The target is an NTF2-related export protein from Flustrina, or possibly one domain of it.

Target sequence: MTALLLSEKENFKFSEASEAATQFSKIFYERYDGRRQDLEKLYMLDATLIWNGNSVSGAANICKYLAELPPSGNTKVECIDCQPLPDDLTEGRTSMVVNVMGVIRYATRKPQSVPFTETFIMTTQSSNAGSIVWKIAKDCFRLIE

Starting binder, a 63-residue minibinder with three helices: GEELSFEEFLDVFLEEWRDMSLEEREEFAEAYNRFLDEEEDEDPSPEAFMDFLRRFLEKLRQQ

Predicted starting complex, target first:
Amino acid sequence: MTALLLSEKENFKFSEASEAATQFSKIFYERYDGRRQDLEKLYMLDATLIWNGNSVSGAANICKYLAELPPSGNTKVECIDCQPLPDDLTEGRTSMVVNVMGVIRYATRKPQSVPFTETFIMTTQSSNAGSIVWKIAKDCFRLIE
Amino acid sequence: GEELSFEEFLDVFLEEWRDMSLEEREEFAEAYNRFLDEEEDEDPSPEAFMDFLRRFLEKLRQQ
Repeated sequence: MTALLLSEKENFKFSEASEAATQFSKIFYERYDGRRQDLEKLYMLDATLIWNGNSVSGAANICKYLAELPPSGNTKVECIDCQPLPDDLTEGRTSMVVNVMGVIRYATRKPQSVPFTETFIMTTQSSNAGSIVWKIAKDCFRLIE
Repeated sequence: GEELSFEEFLDVFLEEWRDMSLEEREEFAEAYNRFLDEEEDEDPSPEAFMDFLRRFLEKLRQQ
């Protein structure tokens, strides 16, 4: 009985996380392809990025770094996996790990799609209106050659 | 040899891209996404892509 009840609670939590991850990823890549300057607000102030092995710290620095990369277009997300993180690992914050696989087309590469993976560690933050917003705490991006 | 290779042309474009204003970059992003949409998820040929870049840069110079 107890094990079944916990399983149902965990399934519901995963369903909510999957929905949030899908919506966030849609917004993220639409901004990445169309309005990269609008990515800054998606990052925690003290977020970190590793972009193909290059470390960048701070939301403003991350957005500046991404804006200097070649333009991209029609980024296709092919798979999203996510898991809620346990409260004891996150000091009680609602958090999740999101793994994205897809293809991206940078304007300065051969005219072909390049596979990529991106991992986000995301957490919630209260807005001034009292709503809950998801933001990126850690970001790891890798082009797959 | 007076014609730029595809790779040399892209290097020149990247230098111009980094000098573009935010408004110009947003205009490029919109145009590039539309160009890729017209290719229906197929990778564009080098010729088509270079032609797109030349047309976009000519549009900017009309200002």

The site on the target was mostly loop, spanning Asp33 to Gln37, Ala67 to Asn74 and Arg105 to Ser113. Nothing was tested at the bench: every structure and every effect on binding was computed. All mutations were in the binder.

## Mutant 1: the second helix

The mutations were p.Arg25Ile, p.Ala29Asn and p.Tyr32Gln. Arg25 had hydrogen-bonded to the backbone of target Ala67, and Ala29 had rested on target Gly34. Tyr32 had covered target Ser72, Gly73 and Ala107 and bonded to the Arg105 backbone.

Interaction was predicted to be strongly disfavoured relative to the start. No reliable pose emerged, so any explanation is tentative, but glutamine probably could not replace a broad ring lying against the loops.

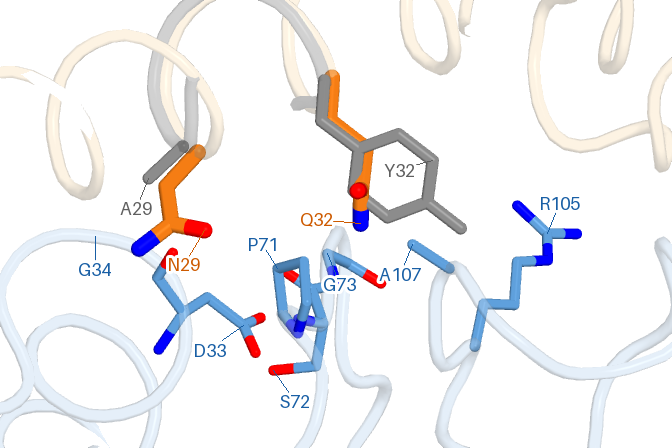
Mutations p.Tyr32Gln and p.Ala29Asn laid onto the earlier pose near target Gly34, Ser72, Gly73 and Ala107, with old side chains gray, new ones orange and target residues blue. Here and below, any dashes link polar atoms that lie close in one sampled model; only those that persist from model to model count as bonds in the text.

## Mutant 2: positions 25, 29 and 49

Here p.Arg25Ile returned with p.Ala29Val and p.Phe49Asn. Besides the contacts of Arg25 and Ala29, this involved Phe49, which had packed against target Ala107.

Predicted binding weakened sharply, again without a trustworthy pose. Both mutants had removed Arg25 and enlarged Ala29, so either change could have been responsible.

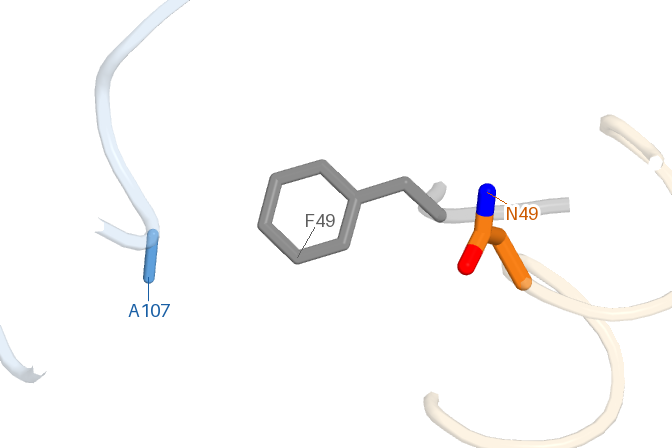
Mutation p.Phe49Asn laid onto the earlier pose beside target Ala107.

## Mutant 3: one change per helix

Next came p.Leu14Tyr, p.Leu22Asp and p.Pro46Glu. Leu14 had only grazed target Pro70, and the other two had no lasting contact.

This binder was expected to bind far more avidly than the start and became the best design so far. Tyr14 packed on target Pro70 and hydrogen-bonded to the Ala107 backbone, Asp22 met target Gln37, and Glu46 formed a salt bridge with target Arg109. Three underused positions now reached the target, and any might have helped.

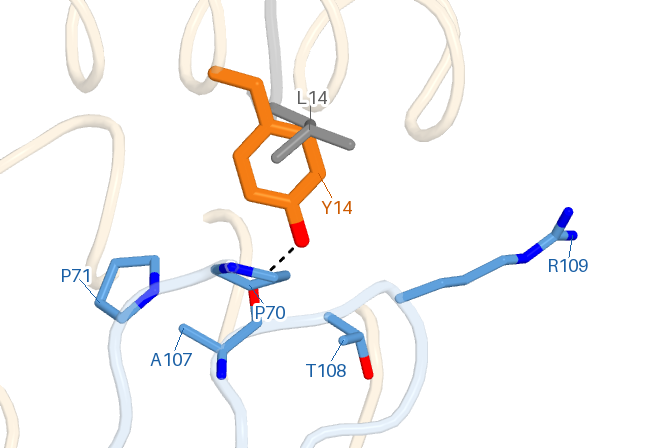
Mutation p.Leu14Tyr with target Pro70, Pro71, Ala107 and Thr108.

## Mutant 4: positions 10, 49 and 53

This mutant combined p.Leu10Ala, p.Phe49Leu and p.Leu53Met. Leu10 had leaned on target Arg109 and Phe49 on target Ala107 and Pro111, while Leu53 had no steady partner.

Modelled binding was much better, and all three were carried forward. Ala10 sat on target Thr108, Leu49 kept Pro111, and Met53 brushed Ala107 and Thr108. Binder Phe6 and Phe13 also gained packing on this loop, although some polar contacts disappeared. Smaller side chains may have let the loop settle closer.

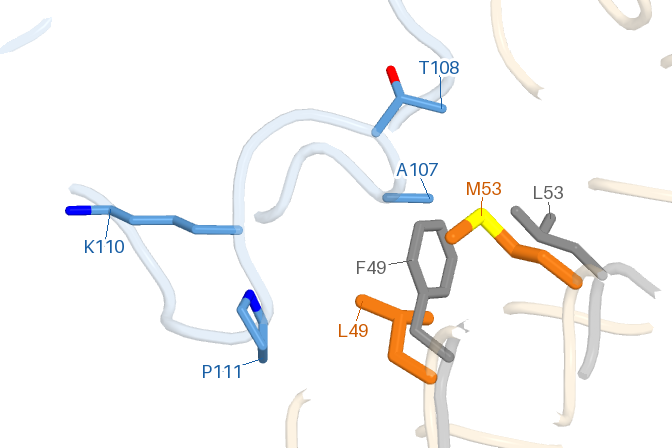
Mutations p.Phe49Leu and p.Leu53Met with target Ala107, Thr108 and Pro111.

## Mutant 5: positions 19, 27 and 33

Among the residues changed by p.Asp19Lys, p.Glu27Gln and p.Asn33Ala, only Asn33 had engaged the target, bonding to the Asn74 backbone.

Predicted affinity was about the same, and the mutations were not kept. Ala33 hardly reached target Asn74 and the other two stayed clear, suggesting that the hydrogen bond was dispensable.

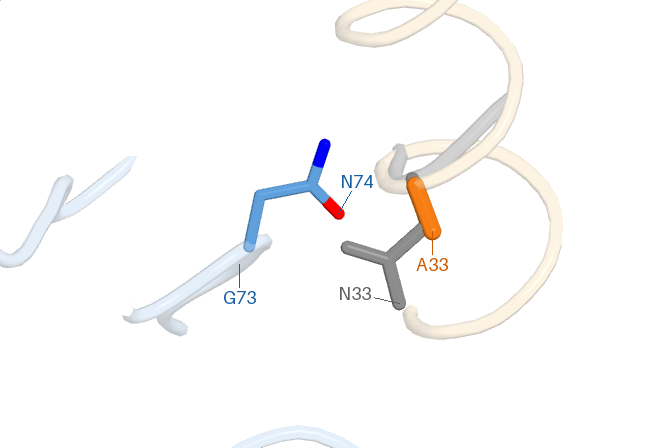
Mutation p.Asn33Ala beside target Gly73 and Asn74.

## Mutant 6: positions 12, 18 and 40

The mutations were p.Val12Glu, p.Arg18Lys and p.Glu40Gly. Arg18 had formed a salt bridge with target Glu68, whereas Val12 and Glu40 had no regular contact.

In the prediction, this mutant roughly matched the best design so far, which stayed in place. Lys18 only skimmed target Glu68, and the others remained unengaged. An exposed salt bridge competes with water, perhaps explaining the tolerance.

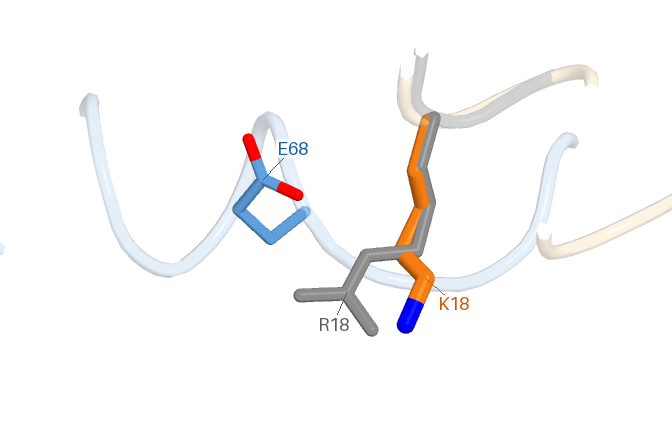
Mutation p.Arg18Lys opposite target Glu68.

## Mutant 7: positions 14, 36 and 49

This set was p.Tyr14His, p.Leu36Tyr and p.Leu49Glu. Tyr14 now bonded to the backbone of target Glu68 and packed on Leu69, Pro70, Pro71 and Thr108. Leu36 had covered target Gly73, Asn74 and Arg105, and Leu49 had touched target Pro111.

Interaction was computed to be heavily disfavoured. His14 kept the hydrogen bond but packed only on target Pro70. Tyr36 and Glu49 both bonded to target Gln112, while binder positions 6, 44 and 49 all lost target Pro111. New polar contacts apparently could not repay the lost nonpolar packing.

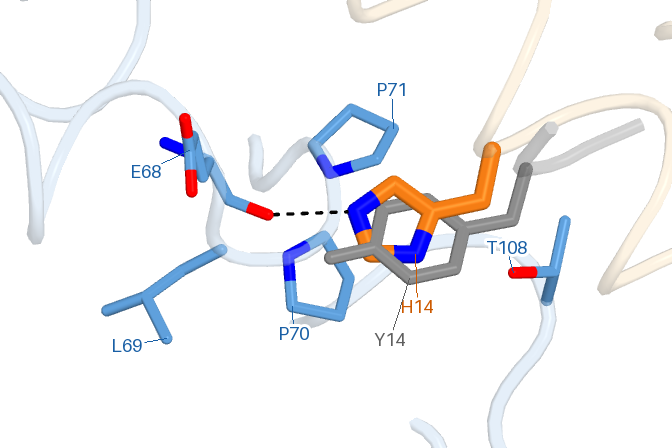
Mutation p.Tyr14His with target Glu68, Leu69, Pro70, Pro71 and Thr108.

## Mutant 8: positions 26, 44 and 46

Then came p.Glu26Asp, p.Pro44Lys and p.Glu46Asp. Glu26 had packed on target Arg35 and bonded to Gln37, while Pro44 and Glu46 lay against target Pro111.

Modelled binding weakened. Asp26 kept its partners and added a salt bridge to target Arg35, Lys44 made a backbone bond to target Gln112, and Asp46 paired with target Lys110. However, binder positions 6, 44, 46 and 49 all left target Pro111, which probably outweighed those gains.

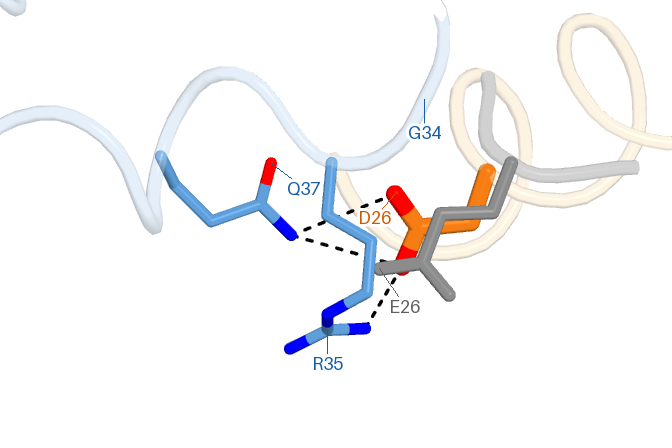
Mutation p.Glu26Asp with target Gly34, Arg35 and Gln37.

## Mutant 9: positions 12, 39 and 41

The mutations p.Val12Tyr, p.Glu39Gln and p.Asp41Gly changed residues that by then had no consistent target contact.

This binder was expected to bind more avidly and became the best design so far. Gly41 just reached target Arg105 and the others stayed away, so contacts did not explain the gain. Loop flexibility or reduced negative charge may have contributed.

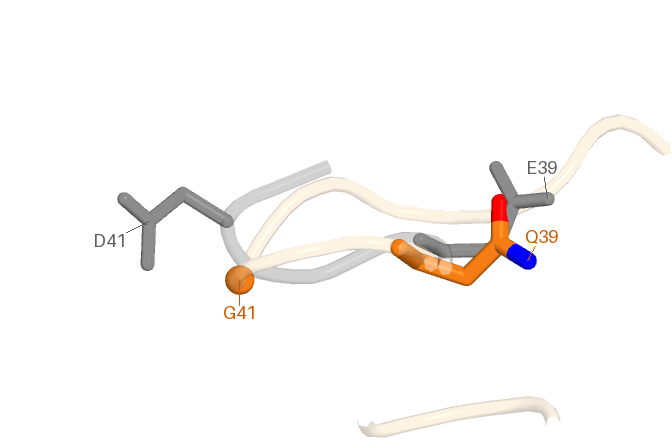
Mutations p.Asp41Gly and p.Glu39Gln, with no target residue near enough to draw.

## Mutant 10: positions 14, 17 and 37

This mutant carried p.Tyr14Arg, p.Trp17Thr and p.Asp37Arg. Tyr14 had bridged two target loops, Trp17 had packed on target Pro71, and Asp37 had grazed target Asn74.

Its predicted binding was much worse. Arg14 held only target Thr108, and Thr17 and Arg37 had no stable contact. Binder Arg18, Arg25 and Tyr32 also lost polar links. Aromatic rings pack well against proline, so uncovering target Pro70 and Pro71 was a likely cause.

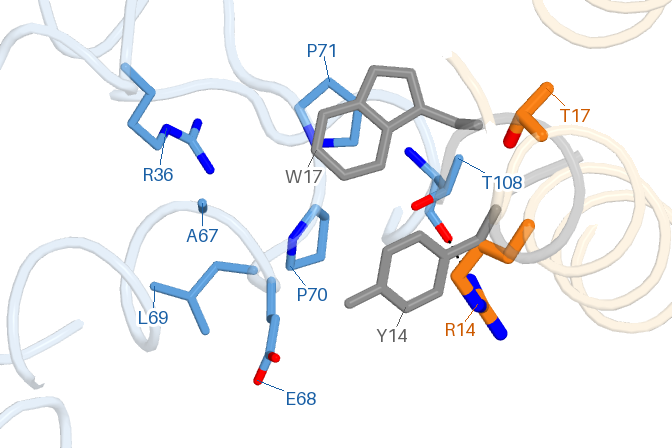
Mutations p.Tyr14Arg and p.Trp17Thr with target Pro70, Pro71 and Thr108.

## Mutant 11: the first helix's aromatics

Here p.Phe13Leu, p.Tyr14Phe and p.Trp17Tyr altered the residue packing on target Thr108 and the two rings over the target's Pro70–Pro71 stretch.

Computed affinity fell steeply. Leu13 kept target Thr108 and Tyr17 kept Pro71. Phe14 still covered target Leu69 to Pro71, but lost Thr108 and, lacking a hydroxyl, the bond to Glu68. Binder Arg18 lost its salt bridge too. Being hydrophobic was seemingly not enough here.

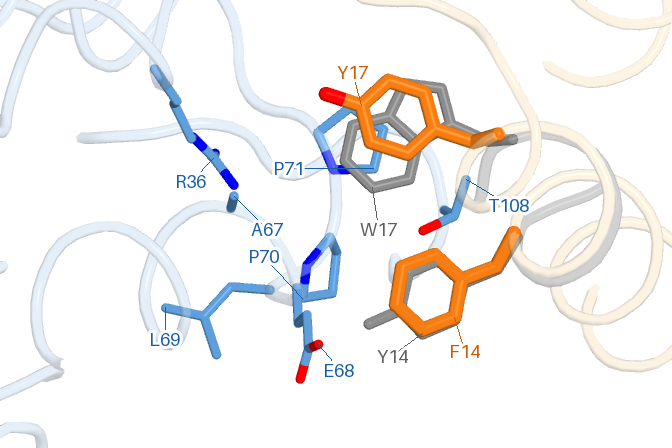
Mutations p.Tyr14Phe and p.Trp17Tyr with target Glu68, Pro70, Pro71 and Thr108.

## Mutant 12: positions 10, 17 and 26

The mutations were p.Ala10Leu, p.Trp17Asn and p.Glu26Gln. Ala10 had touched target Thr108 and Trp17 target Pro71, while Glu26 had a salt bridge to target Arg35 and a bond to Gln37.

The mutant was predicted to fall far short of the best design so far. Asn17 lost contact, and neutral Gln26 traded target Arg35 for the Gly34 backbone. Leu10 reached target Thr108 and Arg109, but binder Phe6 and Phe13 lost the packing gained in mutant 4. Leucine may have held that loop away, compounding the missing tryptophan.

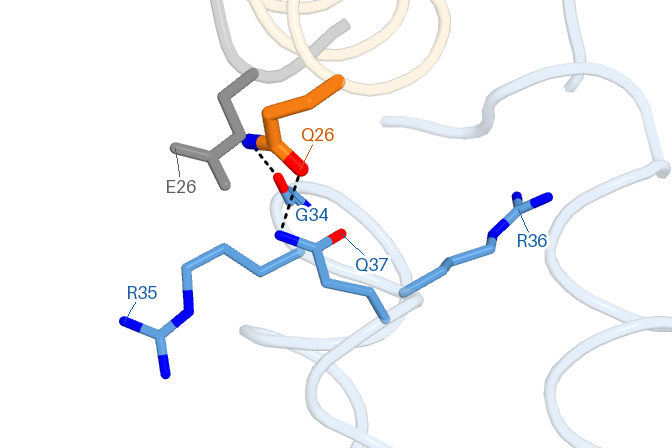
Mutation p.Glu26Gln with target Gly34, Arg35 and Gln37.

## Mutant 13: positions 32, 36 and 45

Next were p.Tyr32Trp, p.Leu36Thr and p.Ser45Ala. Tyr32 and Leu36 had together covered target Ser72 to Asn74, with Tyr32 now bonding to the Ala107 backbone. Ser45 had lightly touched target Pro111.

Interaction was strongly disfavoured in the prediction, and no dependable pose was found. Tryptophan may have been too bulky for this spot, or threonine too small and too poor a helix former.

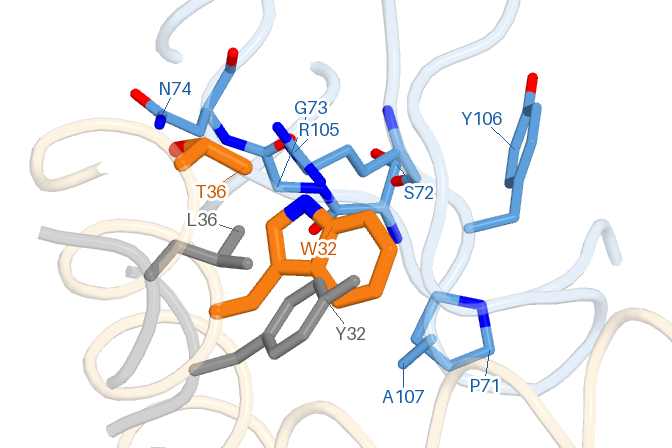
Mutations p.Tyr32Trp and p.Leu36Thr laid onto the earlier pose near target Ser72, Gly73, Asn74 and Ala107.

## Mutant 14: positions 17, 33 and 53

This mutant joined p.Trp17Tyr, p.Asn33Ala and p.Met53Gln. The original residues had contacted target Pro71, Asn74 and Ala107, respectively.

Predicted binding weakened greatly. Tyr17 kept target Pro71, Ala33 skimmed Asn74, and Gln53 bonded to the Ala107 backbone, but binder Phe6, Ala10 and Tyr14 each lost some packing. Since Ala33 had been tolerated in mutant 5, the smaller ring at 17 and the polar residue at 53 were likelier causes.

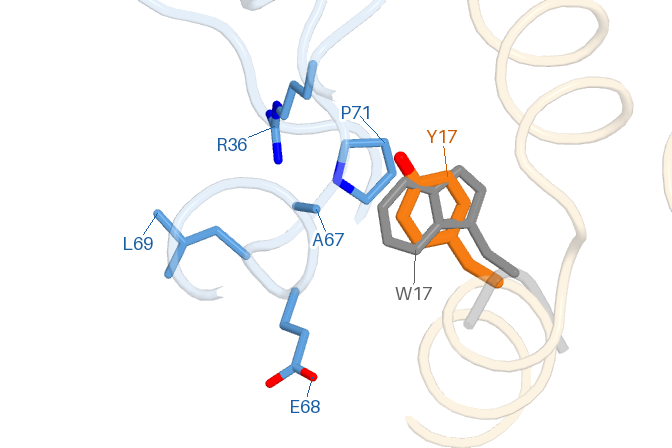
Mutation p.Trp17Tyr with target Leu69 and Pro71.

## Mutant 15: positions 7, 22 and 50

Of the residues replaced by p.Glu7Asp, p.Asp22Asn and p.Met50Ala, only Asp22 had a steady contact, with target Gln37.

This binder was expected to bind less avidly. Asn22 kept that contact, Asp7 picked up target Arg109, and Ala50 stayed clear. The contacts offered no obvious explanation.

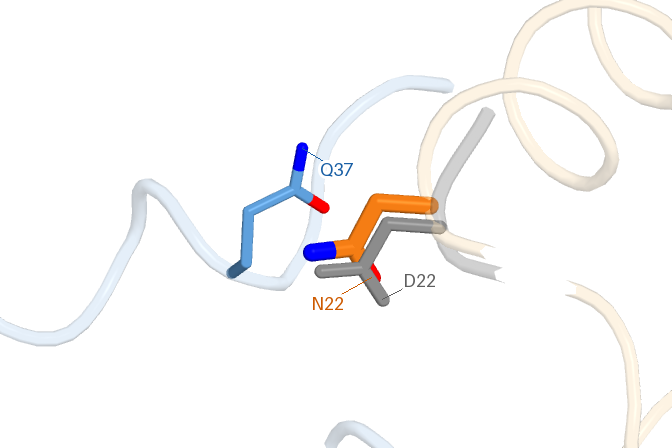
Mutation p.Asp22Asn beside target Gln37.

## Mutant 16: positions 28, 32 and 49

The mutations were p.Phe28Ile, p.Tyr32Val and p.Leu49Met. Phe28 had spanned target Pro71 and Ala107, Tyr32 had covered target Ser72, Gly73 and Ala107, and Leu49 had rested on target Pro111.

Modelled binding was far worse, with no credible pose. Replacing two rings with short, branched side chains probably hollowed out the middle of the interface.

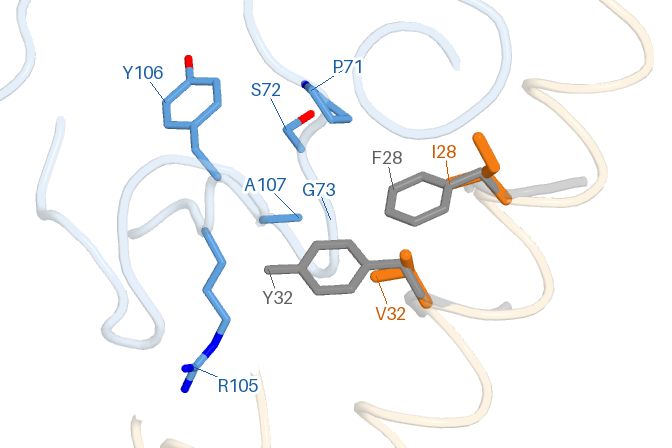
Mutations p.Tyr32Val and p.Phe28Ile laid onto the earlier pose near target Pro71, Ser72, Gly73 and Ala107.

## The best design overall

Mutant 9, which also carried the mutations of mutants 3 and 4, was the best. It had a confidently modelled interface and was predicted to bind far better than the start.

Final sequence: GEELSFEEFADYFYEEWRDMSDEEREEFAEAYNRFLDEQEGEDPSEEALMDFMRRFLEKLRQQ

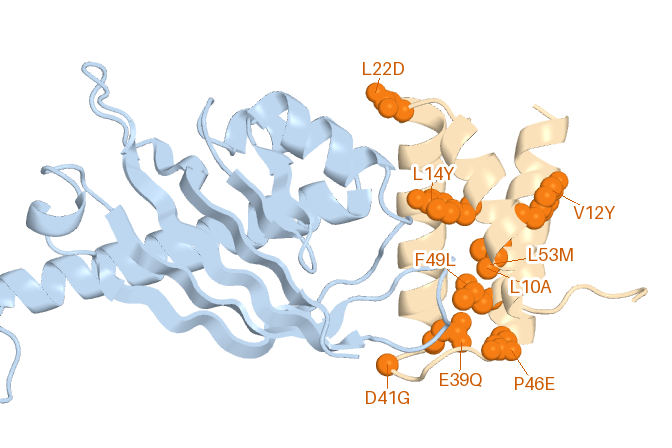
The final complex, with the target pale blue, the binder pale orange and side chains that differ from the start as orange spheres.

## What this target wants

Mutations always came in threes, so preferences at single positions remain inferences. The predictions favoured an aromatic centre on the binder: Tyr14 and Trp17 over the target's Pro70–Pro71 stretch, Phe28 between target Pro71 and Ala107, and Tyr32 beside Leu36 over target Ser72 to Asn74. Both tyrosines combined packing with a hydrogen bond to the target backbone.

Along the target's Ala107–Pro111 loop, they favoured close nonpolar packing from binder Phe6, a small Ala10, Phe13, Pro44, Leu49 and Met53. Elsewhere, the best design kept Arg25 on the backbone of target Ala67, a small Ala29 against target Gly34, and acidic Glu26 and Asp43 opposite target Arg35 and Arg105. Binder positions 18 and 33 appeared more forgiving.

The predictions argued against replacing Tyr14, Trp17 or Tyr32, even with other aromatics, and against trading the packing on target Pro111 for extra polar contacts.